Side-chain edits in a nanobody directed at a T9SS type A sorting domain

The site on this target, a T9SS type A sorting domain-containing protein from Bacteroidota, posed a problem of mixed chemistry. Its strands exposed isoleucine and phenylalanine side chains among charged and polar groups, so a binder had to cover a greasy patch while accommodating neighbors that prefer water. All structures and binding changes described here were computed, and none was measured in a laboratory.

The target sequence was: MIVSVHIEKKTNRLIVHHTECSANTIYDIYNSSGQIKLFGFLSSEPKTSIDISQLPKNGYFIQIITKGNVFRKAFKLE

The starting binder, a 113-residue nanobody, was: DVQLVESGGGLVQPGGSLRLSCAASESIFRFPLMAWYRQGPGEQRELVAVIIRGGSGKYADSVKGRFTISRDNAKNMVYLLMSNLRPEDTAVYYCNRVYRDPWGQGTQVTVSS

Modelled complex:
Amino acid sequence: MIVSVHIEKKTNRLIVHHTECSANTIYDIYNSSGQIKLFGFLSSEPKTSIDISQLPKNGYFIQIITKGNVFRKAFKLE
Amino acid sequence: DVQLVESGGGLVQPGGSLRLSCAASESIFRFPLMAWYRQGPGEQRELVAVIIRGGSGKYADSVKGRFTISRDNAKNMVYLLMSNLRPEDTAVYYCNRVYRDPWGQGTQVTVSS
């Protein structure tokens, strides 16, 4: 279960807090046009830190794909 | 619905290599993510590798440096090149659109000395 998503500006990281989930749960980050810019796996620990330093300033969504469920949340870089 | 047919599995010795293939019944270009999963005896299905439409791949830690995922959008194929295989890689391997029905039958990989 996804608890929160926030930007840690000092480190240029997107911080995802979640409950226990599969070590192989996929996330993707896409822009307003639907283009995937980043993807990877959630950590087995309840916190995943994603390096977003290479993303241009824009609006984005993070999508987290679990068995039978999809979580989606918007965020904006500057 | 897309049909997925996995092939290329078999019995190999530790340290060996295999290339798995996944044939899709329709264009995979429409699917931004394609993935390989595996399910060992008595285990849950786990994600092994994922690849985006543009060809960049990500891997579970257990297979990094040993497995390579690729896709040929023109041929509607997804591949998994497995090298330096270990007994713990023994599983039925599936390709999928990332946890979307339907699943294929899978292809058995057995790594045994």

Residues were numbered sequentially along each chain, without an antibody numbering scheme. In the starting model, binder P32 and L33 of CDR1 rested on target I36. In CDR2, V50 covered target I26, F39 and F41, while I52 and K58 lay against F39. In CDR3, V98 met target I26 and I65, and Y99 met K67. Framework residues E46 and L47 hydrogen-bonded to target N24. Each round edited the binder and compared the result with the reference, the best design up to that point.

Round 1 made the edit S56→D in CDR2, where the serine only grazed target F39. As a result of the edit, predicted affinity held about level. The aspartate lay more fully against F39, but a carboxylate is a poor partner for an aromatic face, which may be why the added contact brought no gain. Serine was kept.

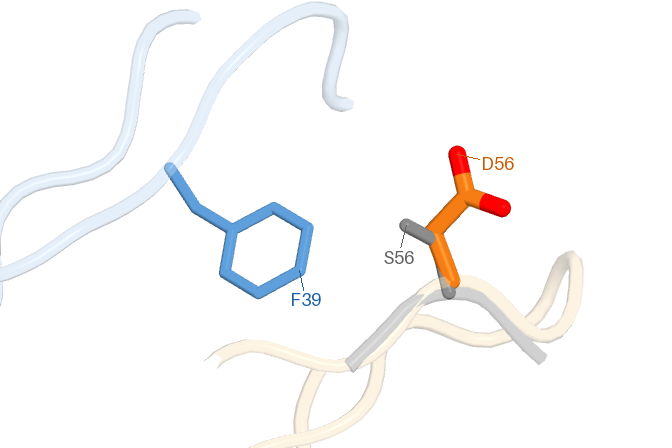
Binder S56→D beside target F39, with the old side chain in gray, the new one in orange and target residues in blue. Each close-up shows one of several predicted models, with close polar atoms joined by dashes; the text counts only contacts that most of the models share.

Round 2 tested V98→T in CDR3, at a valine nestled against target I26 and I65. With this edit, the modelled binder may well have bound just as before. Threonine, which has nearly the shape of valine, reached both isoleucines, and its hydroxyl was apparently tolerated. The reference was unchanged.

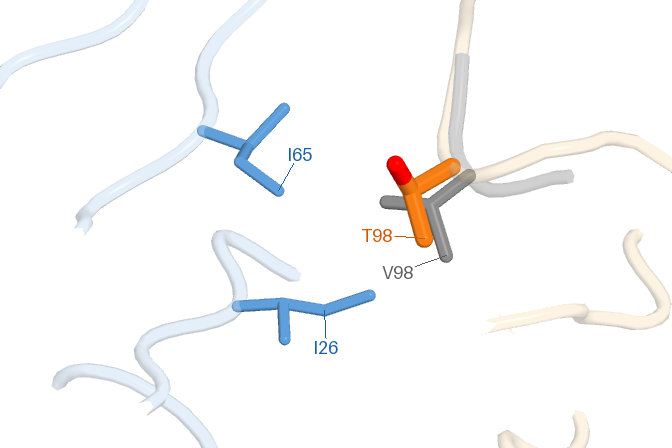
Binder V98→T with target I26 and I65.

Round 3 introduced L33→R in CDR1, replacing a leucine that rested on target I36. Predicted affinity for the variant stayed about the same. Its placement on the target was too uncertain to show what the arginine touched, so the tie had no structural explanation and the edit was set aside.

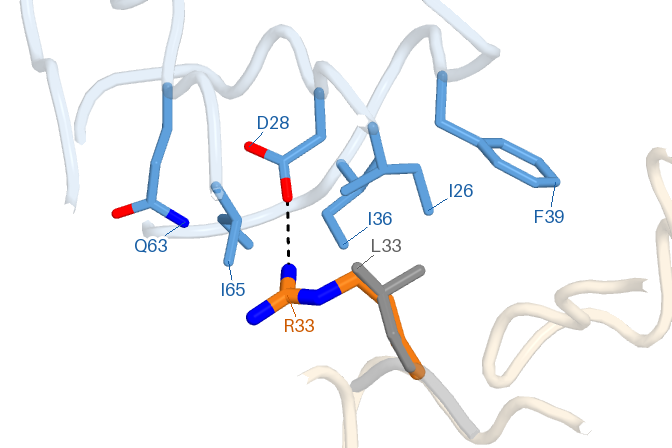
Binder L33→R among target I26, D28, I36, F39, Q63 and I65.

Round 4 made Y59→H at the end of CDR2, where the tyrosine brushed target F41. Against the reference, the edit likely tied on predicted binding. Histidine made equally slight contact, suggesting that one ring served about as well as the other at this margin. Tyrosine stayed.

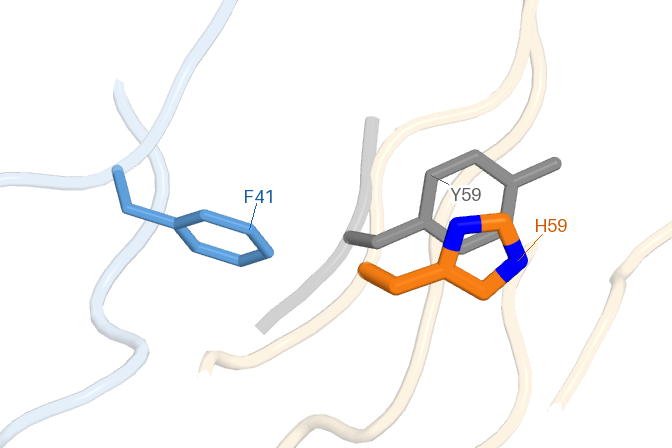
Binder Y59→H near target F41.

Round 5 applied S56→R to the CDR2 serine at the edge of target F39. When placed in the reference, the edit shifted predicted binding favorably. The arginine lay against F39. Aspartate had also done so without benefit, so the nature of the side chain probably mattered: arginine offers a long aliphatic stem and a flat, positive group, both suited to an aromatic ring. This variant became the reference.

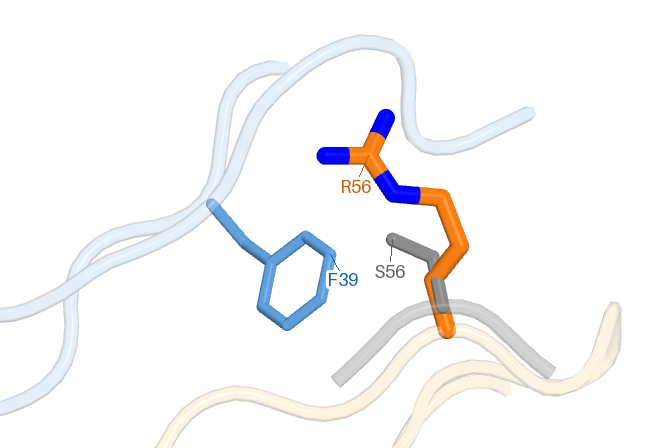
Binder S56→R beside target F39.

Round 6 tested V98→A, shortening the CDR3 side chain that met target I26 and I65. The edit was expected to leave binding essentially as it was. Alanine kept the contact with I65 and gave up I26, implying that this position's reach to I26 contributed little in this design. Valine was retained.

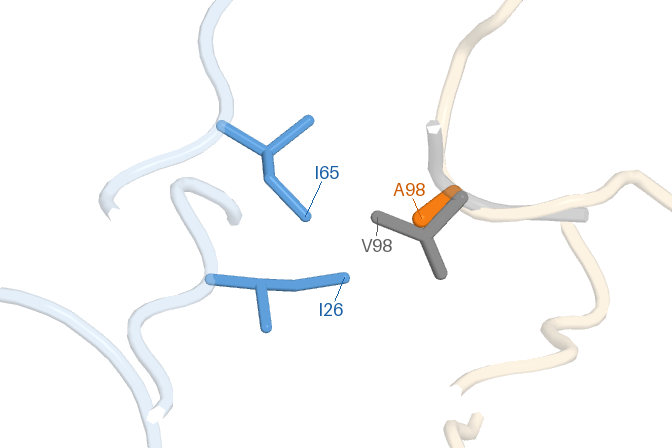
Binder V98→A with target I26 and I65.

Round 7 combined L33→E in CDR1 with Y99→W in CDR3. In the current reference, the leucine lay against target D28 and I36, and the tyrosine only skimmed target I65. As a result of the pair of edits, predicted affinity increased greatly. The tryptophan settled against target N24, T66 and K67 and hydrogen-bonded to the N24 backbone. The glutamate kept the I36 contact but brought its negative charge close to target D28, normally an unfavorable arrangement. Elsewhere, binder R56 gained a hydrogen bond to the backbone of target K37, and binder P32 eased away from I36. The broad indole ring and its NH donor offered a plausible source of the gain, but this round could not separate the edits. Both were carried forward.

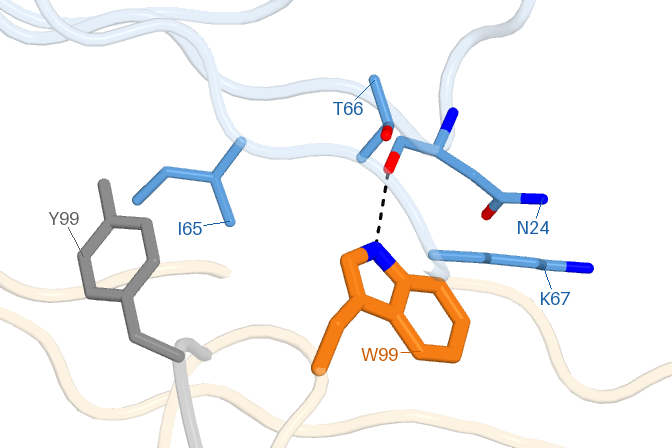
Binder Y99→W with target N24, I65, T66 and K67, the old binder laid onto the new pose.

Round 8 made W99→L, replacing the indole that bonded to the backbone of target N24 and lay against N24, T66 and K67. With this edit, the modelled binder may well have bound far less avidly. No reliable pose emerged. Leucine is hydrophobic but lacks both the flat surface and the side-chain donor, so greasiness alone seemed insufficient. Tryptophan was kept.

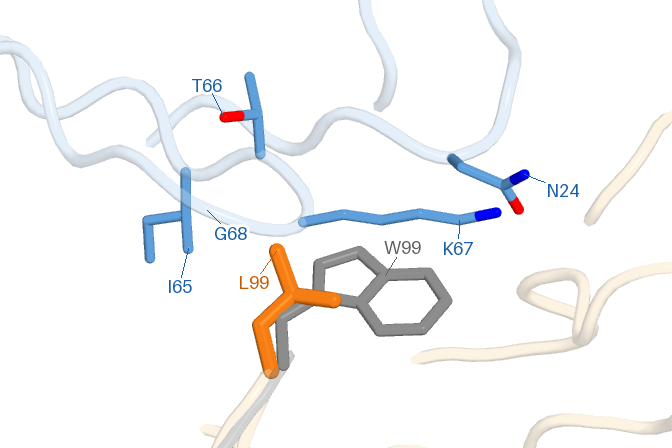
Binder W99→L with target N24, I65, T66, K67 and G68, the variant laid onto the earlier design's pose.

Round 9 tested R53→G in CDR2, at an arginine that made only glancing contact with target G34. Predicted affinity for the variant went down sharply, and the complex could not be modelled with confidence. So slight a contact did not explain the loss. The arginine may have supported the loop or supplied useful charge, and glycine would also have added flexibility. The edit was dropped.

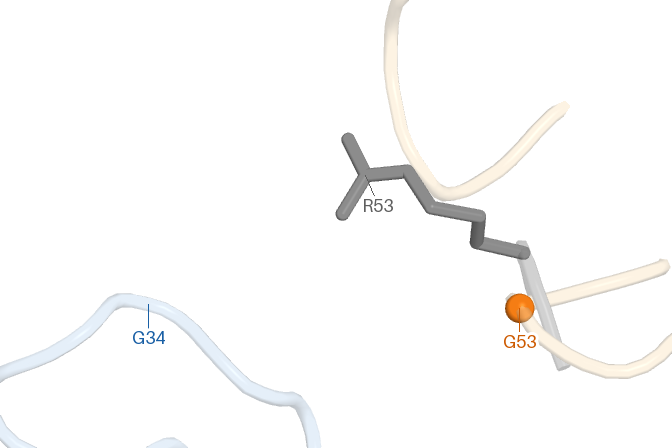
Binder R53→G near target G34.

Round 10 applied R53→Q to the same arginine bordering target G34. Against the reference, the edit likely lost on predicted binding, though by less than glycine had. Glutamine made no consistent contact with the target. The order of the variants suggested that a long polar side chain supplied only part of what arginine did, by a route the contacts did not reveal. Arginine remained.

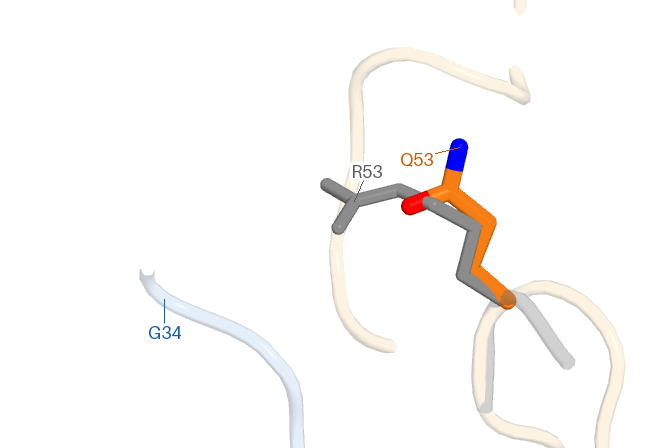
Binder R53→Q near target G34.

Round 11 paired I52→Y in CDR2 with V98→I in CDR3. The old isoleucine sat against target I36 and F39, and the valine against target I26 and I65. When placed in the reference, the edits shifted predicted binding very unfavorably. Both new residues kept those partners, and the tyrosine added a hydrogen bond to the I36 backbone. However, binder E33 lost its hold on I36, and binder V50 parted from I26. The extra bulk may have disturbed neighboring packing, although neither edit could be blamed individually. Neither was kept.

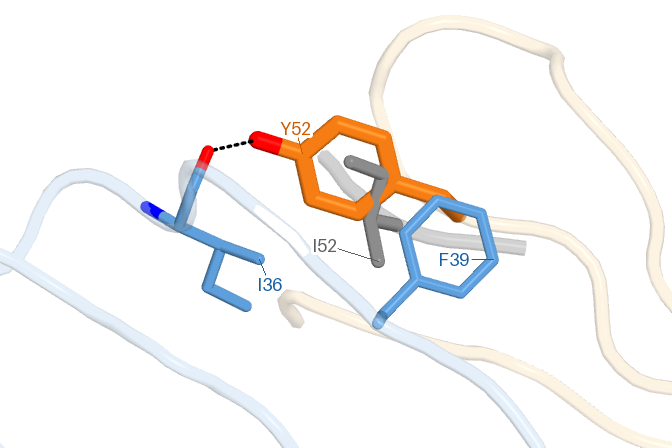
Binder I52→Y with target I36 and F39.

Round 12 introduced P32→M in CDR1, where the proline now only brushed target I36. The edit was expected to weaken binding greatly. Methionine made fuller contact with I36, so the contacts did not account for the result. Proline restricts the backbone, and its removal may have loosened a loop shape that positioned adjacent residues. The reference stood.

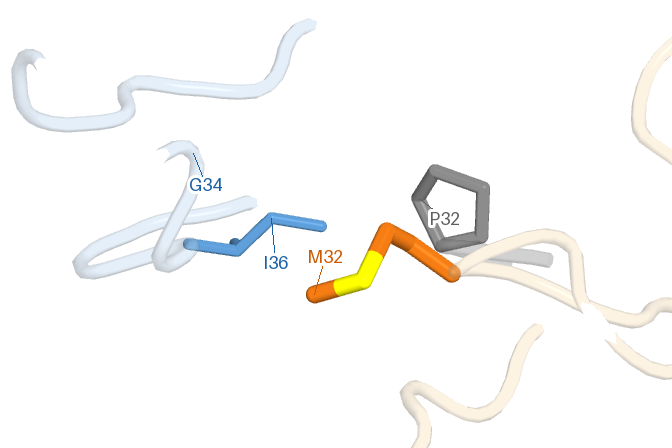
Binder P32→M with target G34 and I36.

Round 13 made I52→V, trimming the CDR2 residue that lay on target I36 and F39. As a result of the edit, predicted affinity held roughly steady. Valine preserved both contacts, and binder R56 gained a hydrogen bond to the backbone of target I36. A compact, branched hydrophobe appeared to be enough here, but with no advantage shown, isoleucine stayed.

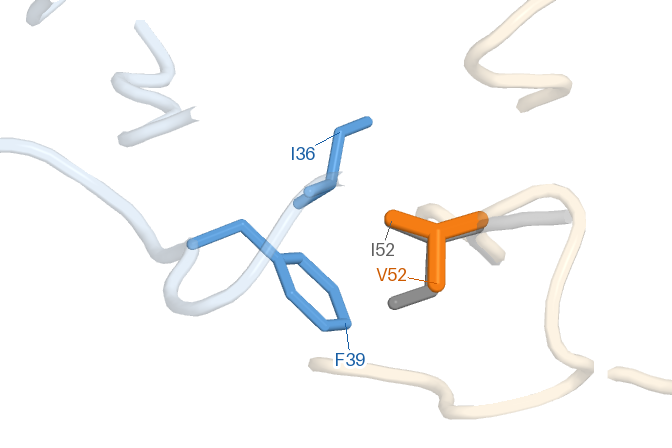
Binder I52→V with target I36 and F39.

Round 14 tested E33→T in CDR1, replacing the glutamate that rested on target I36 close to the like charge of target D28. With this edit, the modelled binder may well have bound much less avidly. Threonine only skimmed target I26, D28 and I36. Removing the apparent repulsion therefore did not help, perhaps because the shorter side chain could not cover I36 as leucine and glutamate had. Glutamate was retained.

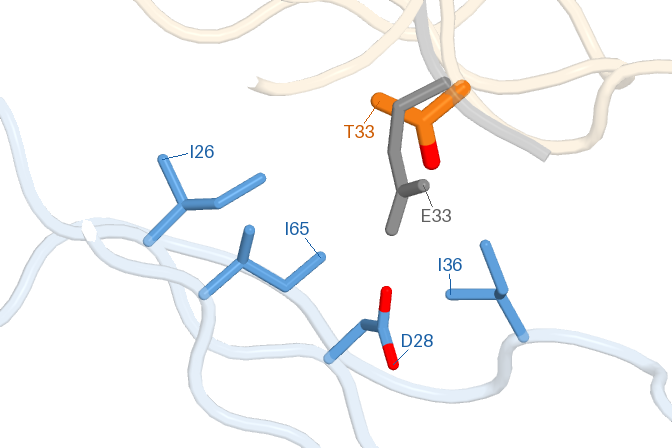
Binder E33→T among target I26, D28, I36 and I65.

Round 15 combined V98→F and W99→Q in CDR3. The valine had met target I26 and I65, while the tryptophan had covered target N24, T66 and K67 and bonded to the N24 backbone. Predicted affinity for the variant went down steeply, and no dependable pose was found. Losing the indole could have sufficed, given round 8, but phenylalanine might also have crowded the isoleucines. The effects were inseparable, and both edits were discarded.

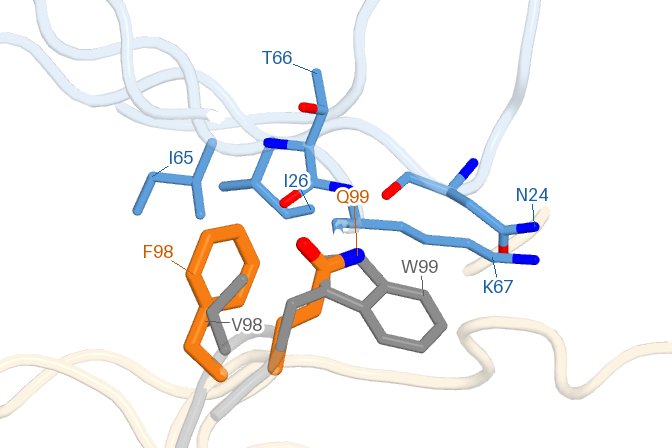
Binder V98→F and W99→Q with target N24, I26, I65, T66 and K67, the variant laid onto the earlier design's pose.

Round 16 applied P32→W to the CDR1 proline at the fringe of target I36. Against the reference, the edit likely lost heavily on predicted binding. The variant's position on the target was unresolved. Together with the methionine result, this suggested that the position needed the rigidity or small size of proline more than added hydrophobic surface. Proline was kept.

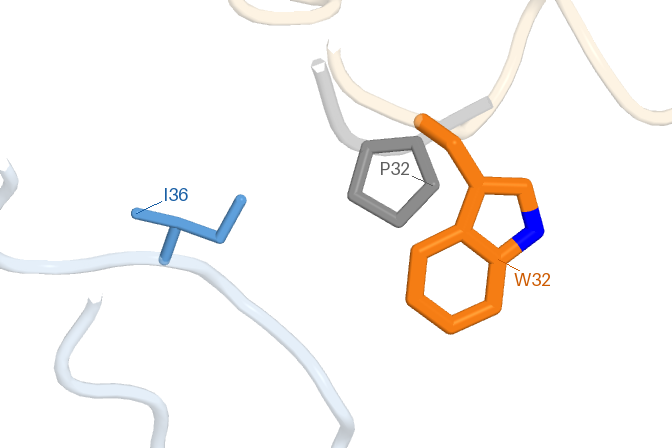
Binder P32→W near target I36.

Round 17 made W99→Y, restoring the starting residue in place of the indole that engaged target N24, T66 and K67. When placed in the reference, the edit shifted predicted binding very unfavorably, and no trustworthy pose remained. Because E33 was still present, this comparison isolated the tryptophan and showed that the glutamate could not sustain the round 7 gain alone. Tyrosine is aromatic and can donate a hydrogen bond, so the particular size and donor geometry of the indole probably mattered. Tryptophan stayed.

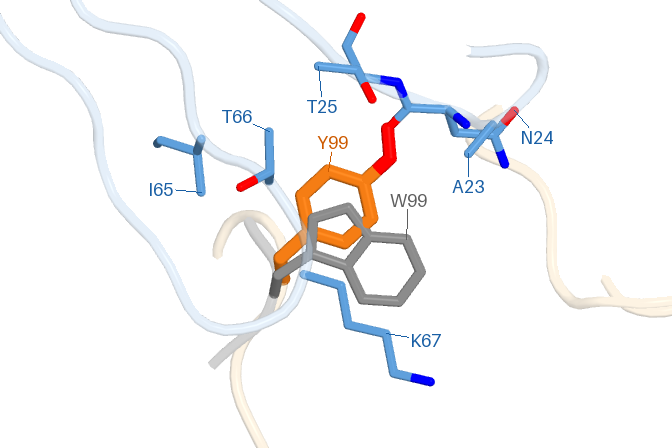
Binder W99→Y among target A23, N24, T25, I65, T66 and K67.

Round 18 tested Y59→M at the CDR2 tyrosine that grazed target F41. The edit was expected to improve binding. Methionine itself still made little contact, but neighboring binder A60 came to rest on F41, while binder K58 left F41 and binder V50 left I26. The benefit was probably indirect: a flexible side chain may have let this segment settle in a way that the tyrosine and histidine rings had not. This variant became the reference.

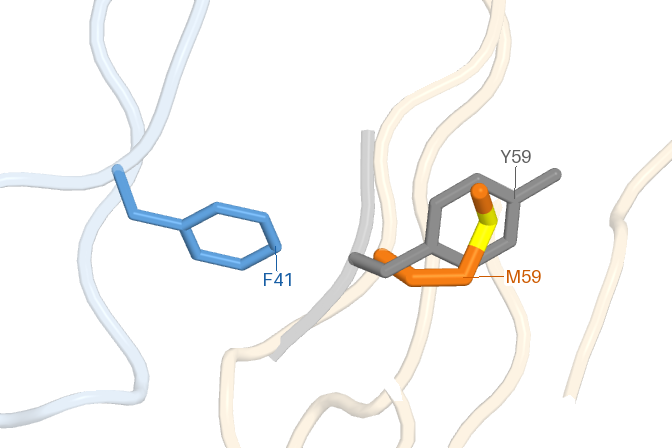
Binder Y59→M near target F41.

The best design overall was the round 18 variant, carrying L33→E, S56→R, Y59→M and Y99→W. Its predicted binding was far better than that of the starting nanobody, and its interface was modelled with confidence.

Its sequence was: DVQLVESGGGLVQPGGSLRLSCAASESIFRFPEMAWYRQGPGEQRELVAVIIRGGRGKMADSVKGRFTISRDNAKNMVYLLMSNLRPEDTAVYYCNRVWRDPWGQGTQVTVSS

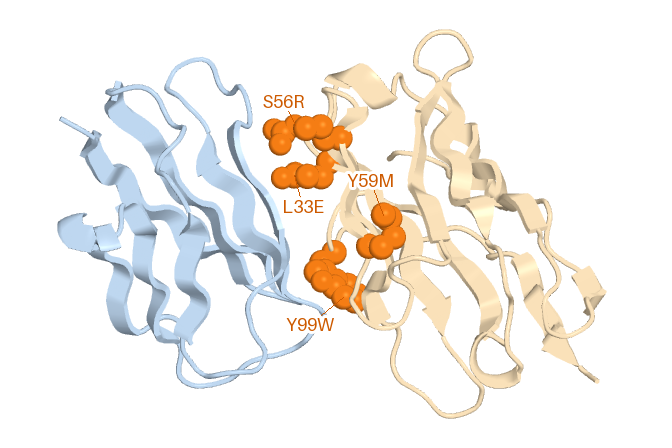
The whole final complex, with the target in pale blue, the binder in pale orange and the side chains that differ from the start as orange spheres.

Overall, the predictions favored hydrophobic cover of the target's exposed side chains, bordered by hydrogen bonds to its backbone. Binder L47, V50 and A60 covered target F41, while binder V50, I52, R56 and K58 surrounded target F39. Binder L47, R56, K58 and W99 supplied hydrogen bonds at target N24, K37, F39 and N24, respectively. The clearest preference was for tryptophan at binder position 99, against target N24, T66 and K67. The predictions also favored arginine at 56, methionine at 59, and retention of P32 and R53 despite their slight contacts. Glutamate at 33, lying on target I26 and I36, was preferred to threonine, although it was never shown to beat leucine by itself. Compact side chains sufficed at 52 (isoleucine or valine) and at 98 (valine, or threonine or alanine in earlier designs). The changes to avoid, on these predictions, were replacing W99 or R53, putting large residues in place of P32, shortening E33 to threonine, and enlarging 52 and 98 together.